Interviewer: How does a small protein grip a helical surface where greasy and aromatic side chains lie among charged ones?

Designer: That is the problem posed by Acyl-CoA-binding domain-containing protein 5-like, from Eumetazoa, possibly just one domain of it. Every structure and binding change here is computed, not measured.

Interviewer: The target sequence is: MPNLLSHPGSFQPTNEMMLKFYGFYKQATEGPCKLSRPGFWDPIGRYKWDAWSSLGDMTKEEAMIAYVEEIKKFIYLVDLVYL

The starting 94-residue minibinder is: SSDTYGLLYALFGYFFYFDGEDDDDDDDEEEAKEVIYELFREVYLENPELAESAVEILEVFFYTFPDSDEERAAAAKKIDALREIVEEVEREVS

Predicted complex (target, then binder):
Amino acid sequence: MPNLLSHPGSFQPTNEMMLKFYGFYKQATEGPCKLSRPGFWDPIGRYKWDAWSSLGDMTKEEAMIAYVEEIKKFIYLVDLVYL
Amino acid sequence: SSDTYGLLYALFGYFFYFDGEDDDDDDDEEEAKEVIYELFREVYLENPELAESAVEILEVFFYTFPDSDEERAAAAKKIDALREIVEEVEREVS
């Protein structure tokens, strides 16, 4: 039975959460994605591109707010679960 | 503690702060590190494992998000700075 309590004092975002953080980070720092999607031989690059590109025309300010809000959700959840 | 939010927010801000167009602004980096130090200390006094885990999360981001060797080298310097803060707080409260 896996659970978060098997690793006290250590918490890590899921890959899905990491990709959300990455997408918001890139949108906030560079704006909407203007790069072509990487080829199928680069699956990690594709996941990162998809996360960024999916944000569309979100402005840098909106992306910064979304990044902060997503981090707050993660931190709040971990704080509740850990304690 | 409410300071846990502050700490993680400051750490993520530190990650962003030196990606901008303001080059060679060492005063702003030192201010960011001072804020992180104070918040890390406050969280550490309540829950050392939580404070250390917050820094570990940022280390993962610093290793994962850079896309070039230059960006990875810059991230490594920030990781070292964060580890120095952890060590200083541990010495202070021991």

Swaps always refer to the binder. Take F61→I + D67→S, in helix 3 and the following loop. The start has no reliable pose, so neither has known partners. Where is this mutant predicted to land?

Designer: Below the start. It doesn't dock convincingly either, so contacts offer no explanation.

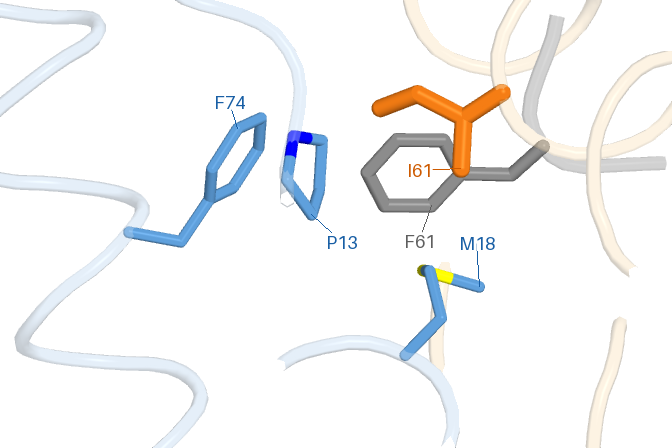
F61→I near target P13, M18 and F74, with the old binder laid onto the new pose, the old side chain gray, the new orange and target residues blue. Each close-up shows one of several predicted models, with close polar atoms joined by dashes; the description keeps to bonds found in a majority of the models.

Interviewer: S53→I replaces a helix 3 serine with no known partner. Is the prediction stronger, weaker or no change?

Designer: No real change. The isoleucine only grazes target V78.

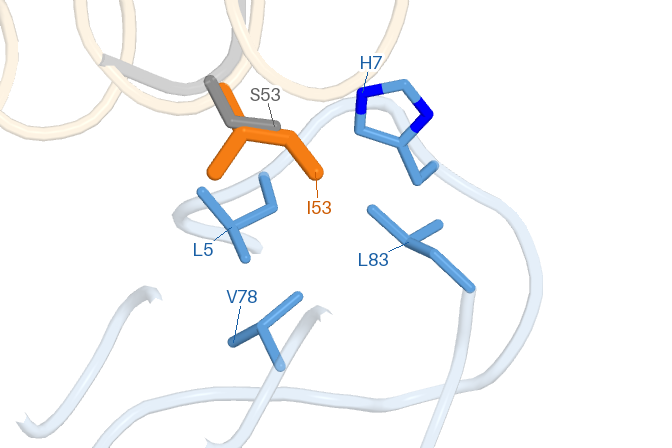
S53→I near target V78 and L83, with the old binder laid onto the new pose.

Interviewer: D19→L + D67→S removes two loop charges, neither reliably placed. Which way does predicted affinity move?

Designer: Downward, still without a settled pose. Both mutants containing D67→S fall, but neither isolates it.

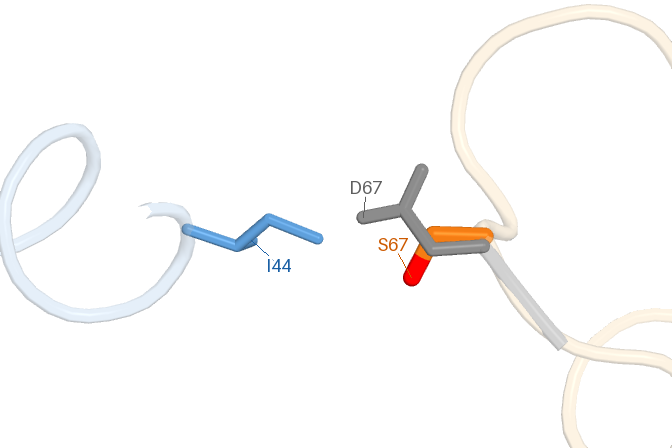
D67→S near target I44, with the old binder laid onto the new pose.

Interviewer: N47→S + D69→E changes a loop and helix 4, again without known contacts. Where does the model put it?

Designer: On par. These conservative swaps leave the docking uncertain.

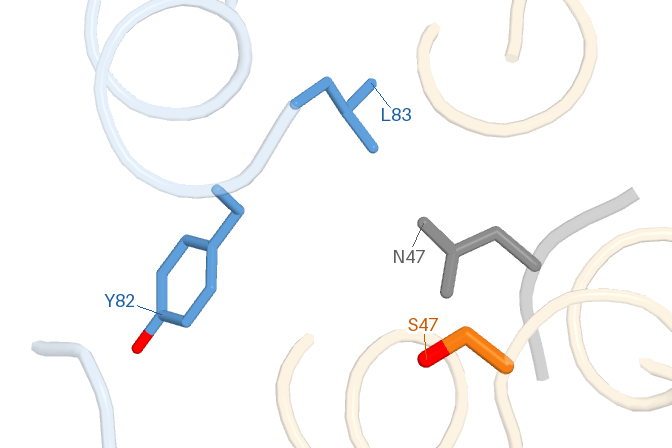
N47→S near target Y82 and L83.

Interviewer: A54→L enlarges a helix 3 residue with no established partner. Which bin does the prediction pick?

Designer: No change. The leucine brushes target V78, apparently too lightly to matter.

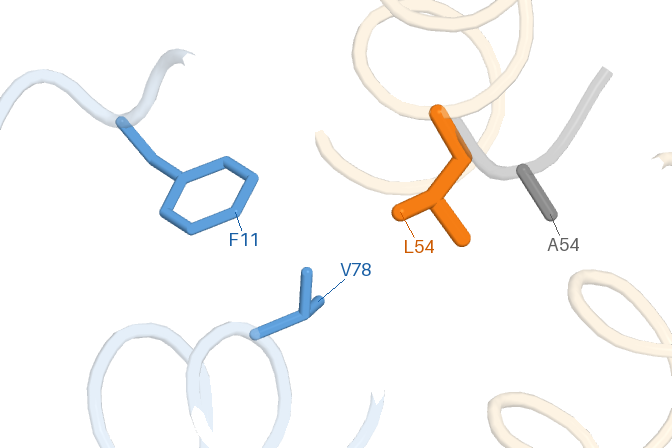
A54→L near target F11 and V78.

Interviewer: L8→I + E49→A + V60→W alters helices 1 and 3, where contacts remain undefined. Does expected affinity move?

Designer: It stays about put. Even with a tryptophan, no dependable pose emerges.

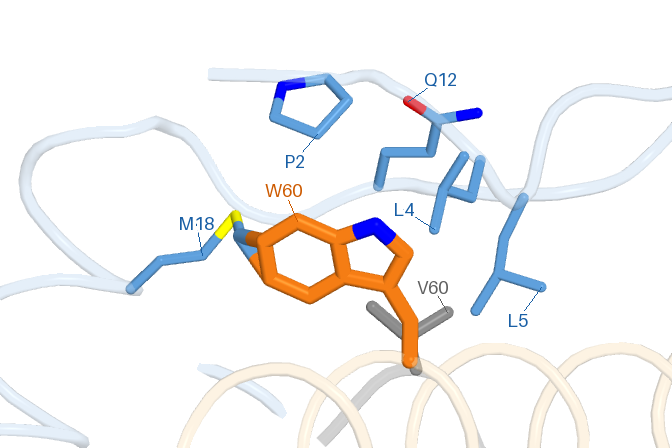
V60→W near target L4, Q12 and M18.

Interviewer: Y5→R + L8→Y + S53→A changes the same helices, also without known partners. Where is it predicted to land?

Designer: Above the start, becoming the running best. R5 lies against target I75 and D79, forming a salt bridge with the latter. Y8 rests on target F74, I75 and V78, while A53 makes no lasting contact. A charge pair beside a greasy patch plausibly anchors helix 1, though no single swap can take the credit.

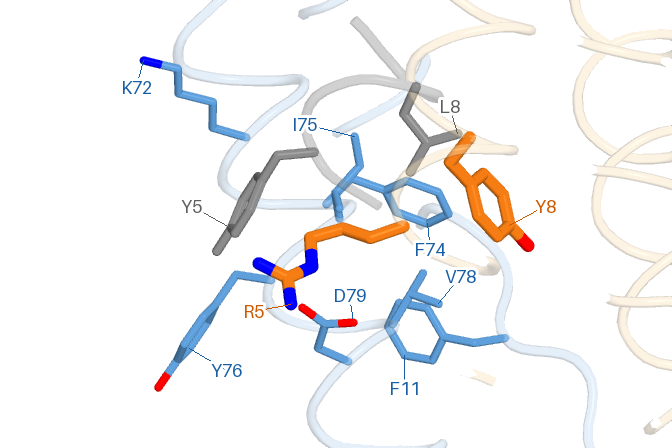
L8→Y and Y5→R near target F74, I75, V78 and D79.

Interviewer: F16→M replaces a loop ring that sits on target Y25 and Y67. Stronger, weaker or unchanged in the model?

Designer: Stronger, so it carries forward. M16 touches target M64 and Y67. Hydrogen bonds appear from binder F18's backbone to target Y25, and from binder A53's backbone and E56 to target Q12. Methionine's flexibility may let the binder settle better.

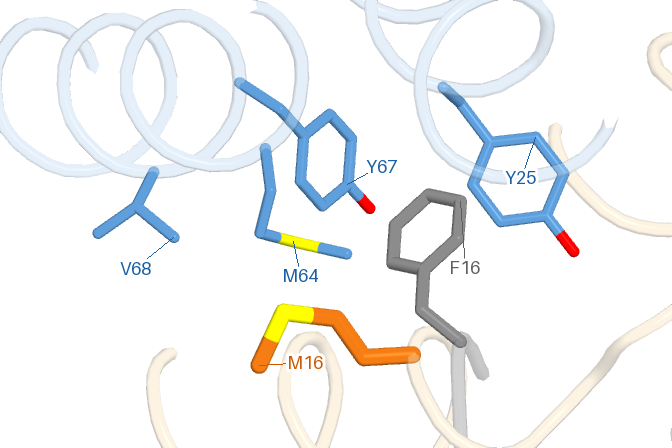
F16→M near target Y25, M64 and Y67.

Interviewer: Consider F12→L + M16→L + F65→I. In helix 1, F12 touches target I71 and F74; M16 touches target M64 and Y67; in helix 3, F65 meets target F21, Y22 and Y25. Which way does predicted affinity go?

Designer: Sharply downward, and the pose becomes unreliable. All three replacements are hydrophobic, which suggests that shape matters as well as greasiness.

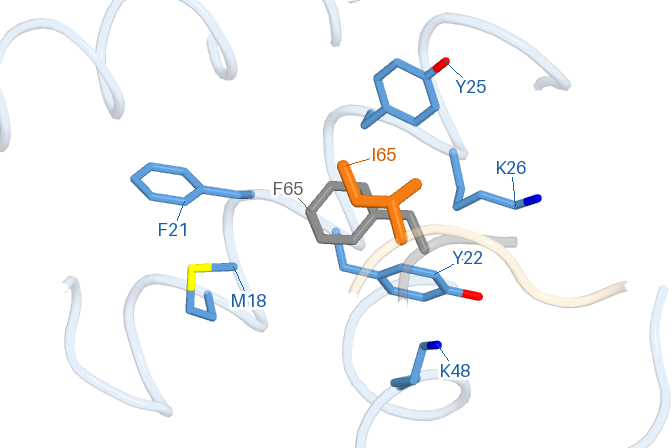
F65→I near target F21, Y22 and Y25.

Interviewer: Now F12→M + T64→W + D67→Y. F12 has those same partners, and T64, in helix 3, makes a backbone hydrogen bond to target K48. D67 hydrogen-bonds to target Y22 and forms salt bridges with target K26 and K48. Where does the model place this?

Designer: Far below the running best, with no trustworthy pose. Losing the ring, losing the charge or crowding by tryptophan could each contribute.

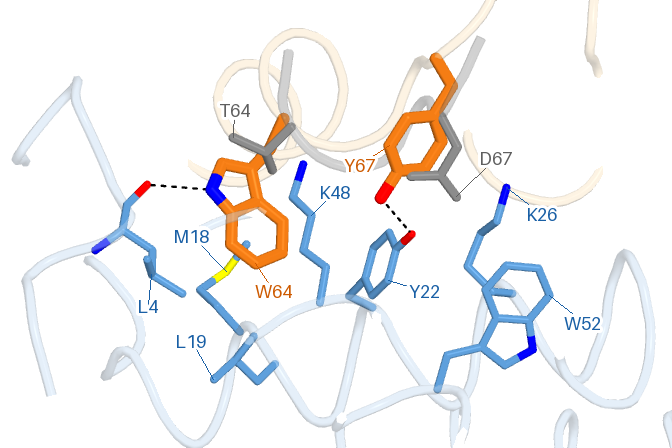
T64→W and D67→Y near target M18, Y22, K26 and K48.

Interviewer: V60→S + T64→F changes helix 3, where V60 contacts target L4, L5 and M18, and T64 has that backbone bond. Which predicted bin?

Designer: Much stronger, and both swaps stay. S60 hydrogen-bonds to target Q12. F64 keeps the backbone bond and nestles against target M18, L19 and K48, whose long side chain can cushion a ring. Binder F12 gains target I75 and binder F61 gains target I71, although binder Y8 leaves target F74 and binder A53 and E56 each lose a hydrogen bond. The extra burial probably helps, but the two swaps aren't separated.

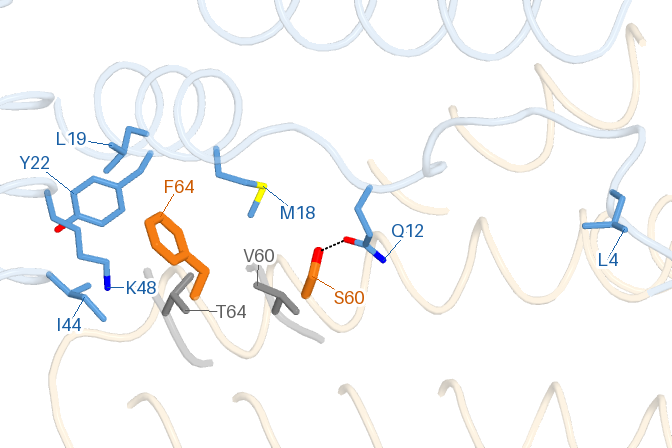
T64→F and V60→S near target Q12, M18, L19 and K48.

Interviewer: In E49→D + L50→M, both in helix 3, E49 has no persistent partner and L50 leans on target Y82. Does computed affinity shift?

Designer: Hardly, so the running best stands. D49 stays free and M50 keeps target Y82, suggesting that either hydrophobic chain serves. Binder D19 meets target Y25 as binder F18's backbone bond to it disappears.

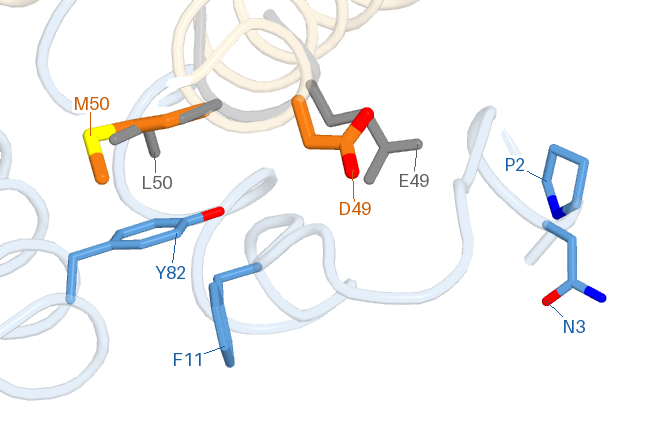
L50→M and E49→D near target F11 and Y82.

Interviewer: F65→M replaces the ring among target F21, Y22 and Y25. Where is it expected to land?

Designer: Below the running best. Methionine keeps those neighbours, but presumably fits an aromatic cluster less well. Binder F12 loses target I75 and binder I57 loses target Q12. Binder E71 gains a salt bridge to target K26 while approaching the like-charged target E30.

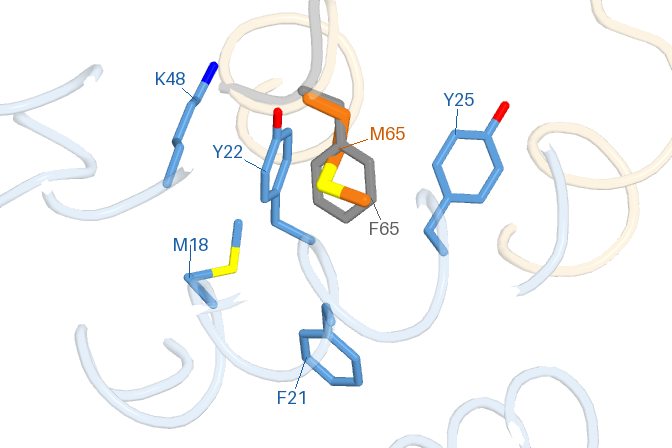
F65→M near target F21, Y22 and Y25.

Interviewer: Take F12→W + F64→Y + D67→L. F12 contacts target I71, F74 and I75; F64 contacts target M18, L19 and K48; D67 holds target Y22, K26 and K48. How does the model sort it?

Designer: Much weaker, with no credible pose. Leucine cannot pair with lysines, and the larger, more polar rings may fit poorly. Blame can't be divided.

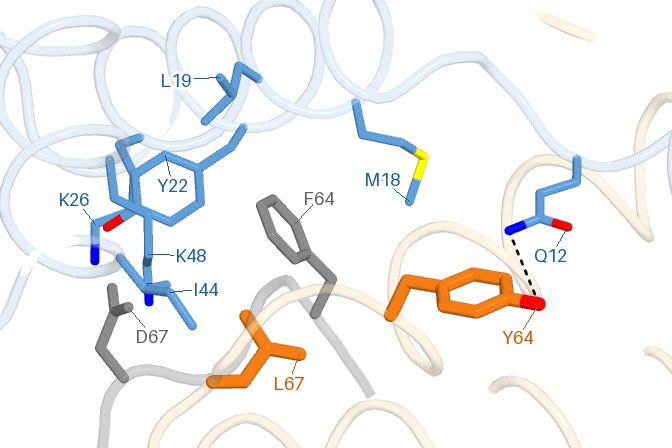
F64→Y and D67→L near target M18, Y22, K26 and K48.

Interviewer: Next, F12→V + F18→S + F61→M. F12 is as before, loop residue F18 has its backbone bond to target Y25, and F61, in helix 3, touches target M18, F21 and I71. Which direction is predicted?

Designer: Downward. V12 reaches target Y67 and I71, S18 has no stable partner, and M61 retains only target M18. Thinner packing is the likely cost, despite binder Y9 picking up target K72.

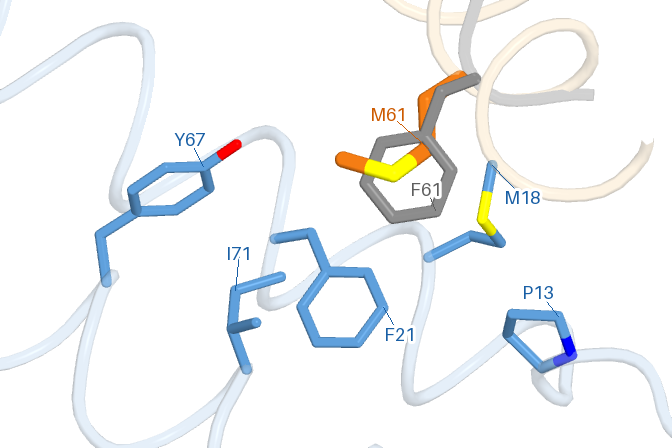
F61→M near target M18, F21 and I71.

Interviewer: And F12→V alone, replacing the ring on target I71, F74 and I75? Where does the prediction fall?

Designer: Far below the running best. Valine keeps only target I71, probably being too short to span the patch, and binder F18's backbone bond goes. The contacts don't explain why this swap fares worse alone than in the triple mutant.

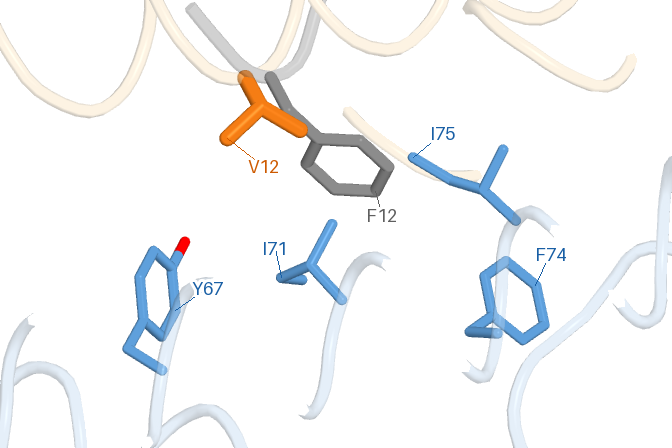
F12→V near target I71, F74 and I75.

Interviewer: T4→L changes a helix 1 threonine without a regular partner. Is it predicted stronger, weaker or the same?

Designer: Stronger, making a new running best. Binder L4 settles against target Y82, plausibly extending the hydrophobic contact along the helix. Binder Y17 takes over the backbone bond to target Y25 and touches target T29, while binder F18 now lies against target Y25.

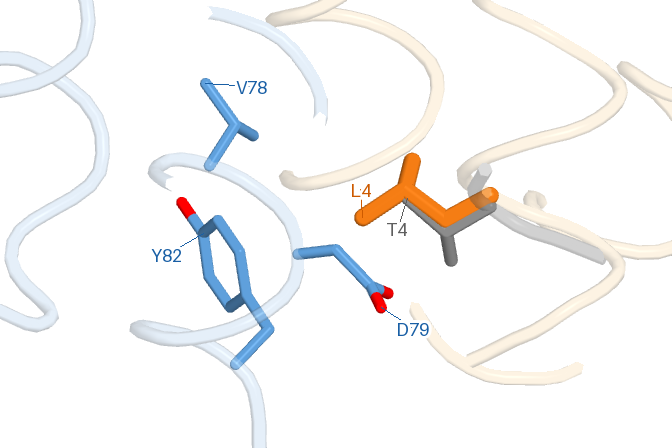
T4→L near target V78, D79 and Y82.

Interviewer: Y17→F + F61→M alters that loop tyrosine, with its target Y25 and T29 contacts, and the ring on target M18, F21 and I71. Which way does modelled affinity move?

Designer: Steeply downward. F17 shifts to target M64, M61 loses target I71, and binder S60's bond to target Q12 disappears. Y17's bond came from its backbone, so the missing hydroxyl doesn't directly explain its loss. The binder may be reseating, and either swap could be responsible.

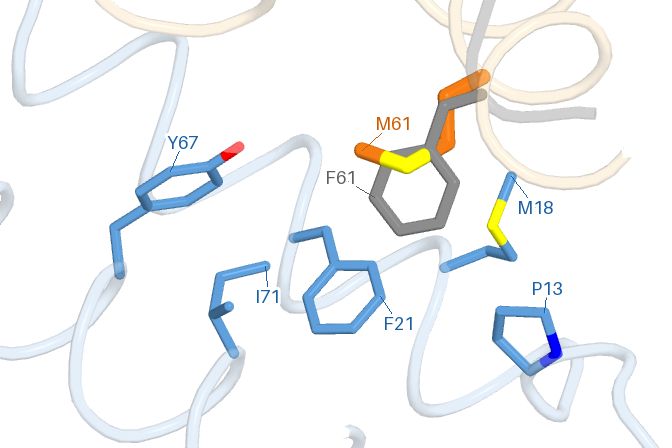
F61→M near target M18, F21 and I71.

Interviewer: Which design is best overall?

Designer: The one carrying T4→L + Y5→R + L8→Y + F16→M + S53→A + V60→S + T64→F. It has a confidently modelled interface and is predicted to bind far better than the start.

Its sequence is: SSDLRGLYYALFGYFMYFDGEDDDDDDDEEEAKEVIYELFREVYLENPELAEAAVEILESFFYFFPDSDEERAAAAKKIDALREIVEEVEREVS

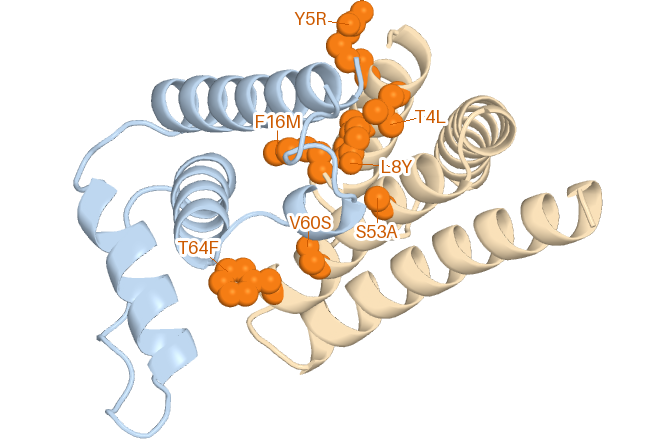
The final complex, with the target pale blue, the binder pale orange and side chains that differ from the start as orange spheres.

Interviewer: So what does this target want?

Designer: The predictions favor a hydrophobic face along binder helix 1: leucine at 4 against target Y82, tyrosine at 8 over target I75 and V78, and phenylalanine at 12 across target I71, F74 and I75. Arginine at 5 pairs with target D79. In the following loop, they favor flexible methionine at 16, with binder Y17 and F18 beside target Y25.

On helix 3, they favor phenylalanines at 61, 64 and 65, covering the target's surface from M18 to Y25, with binder I57 against target F11 and F74. Small, polar serine at 60 suits target Q12, and aspartate at 67 suits target K26 and K48. Support is most direct at binder positions 4, 12, 16 and 65, where swaps stand alone; elsewhere it rests on combined swaps or contacts.

Avoid trading the rings at 12 and 65 for aliphatic chains. Be wary of replacing binder F61 or neutralizing binder D67, since every mutant that does either is predicted to bind more weakly.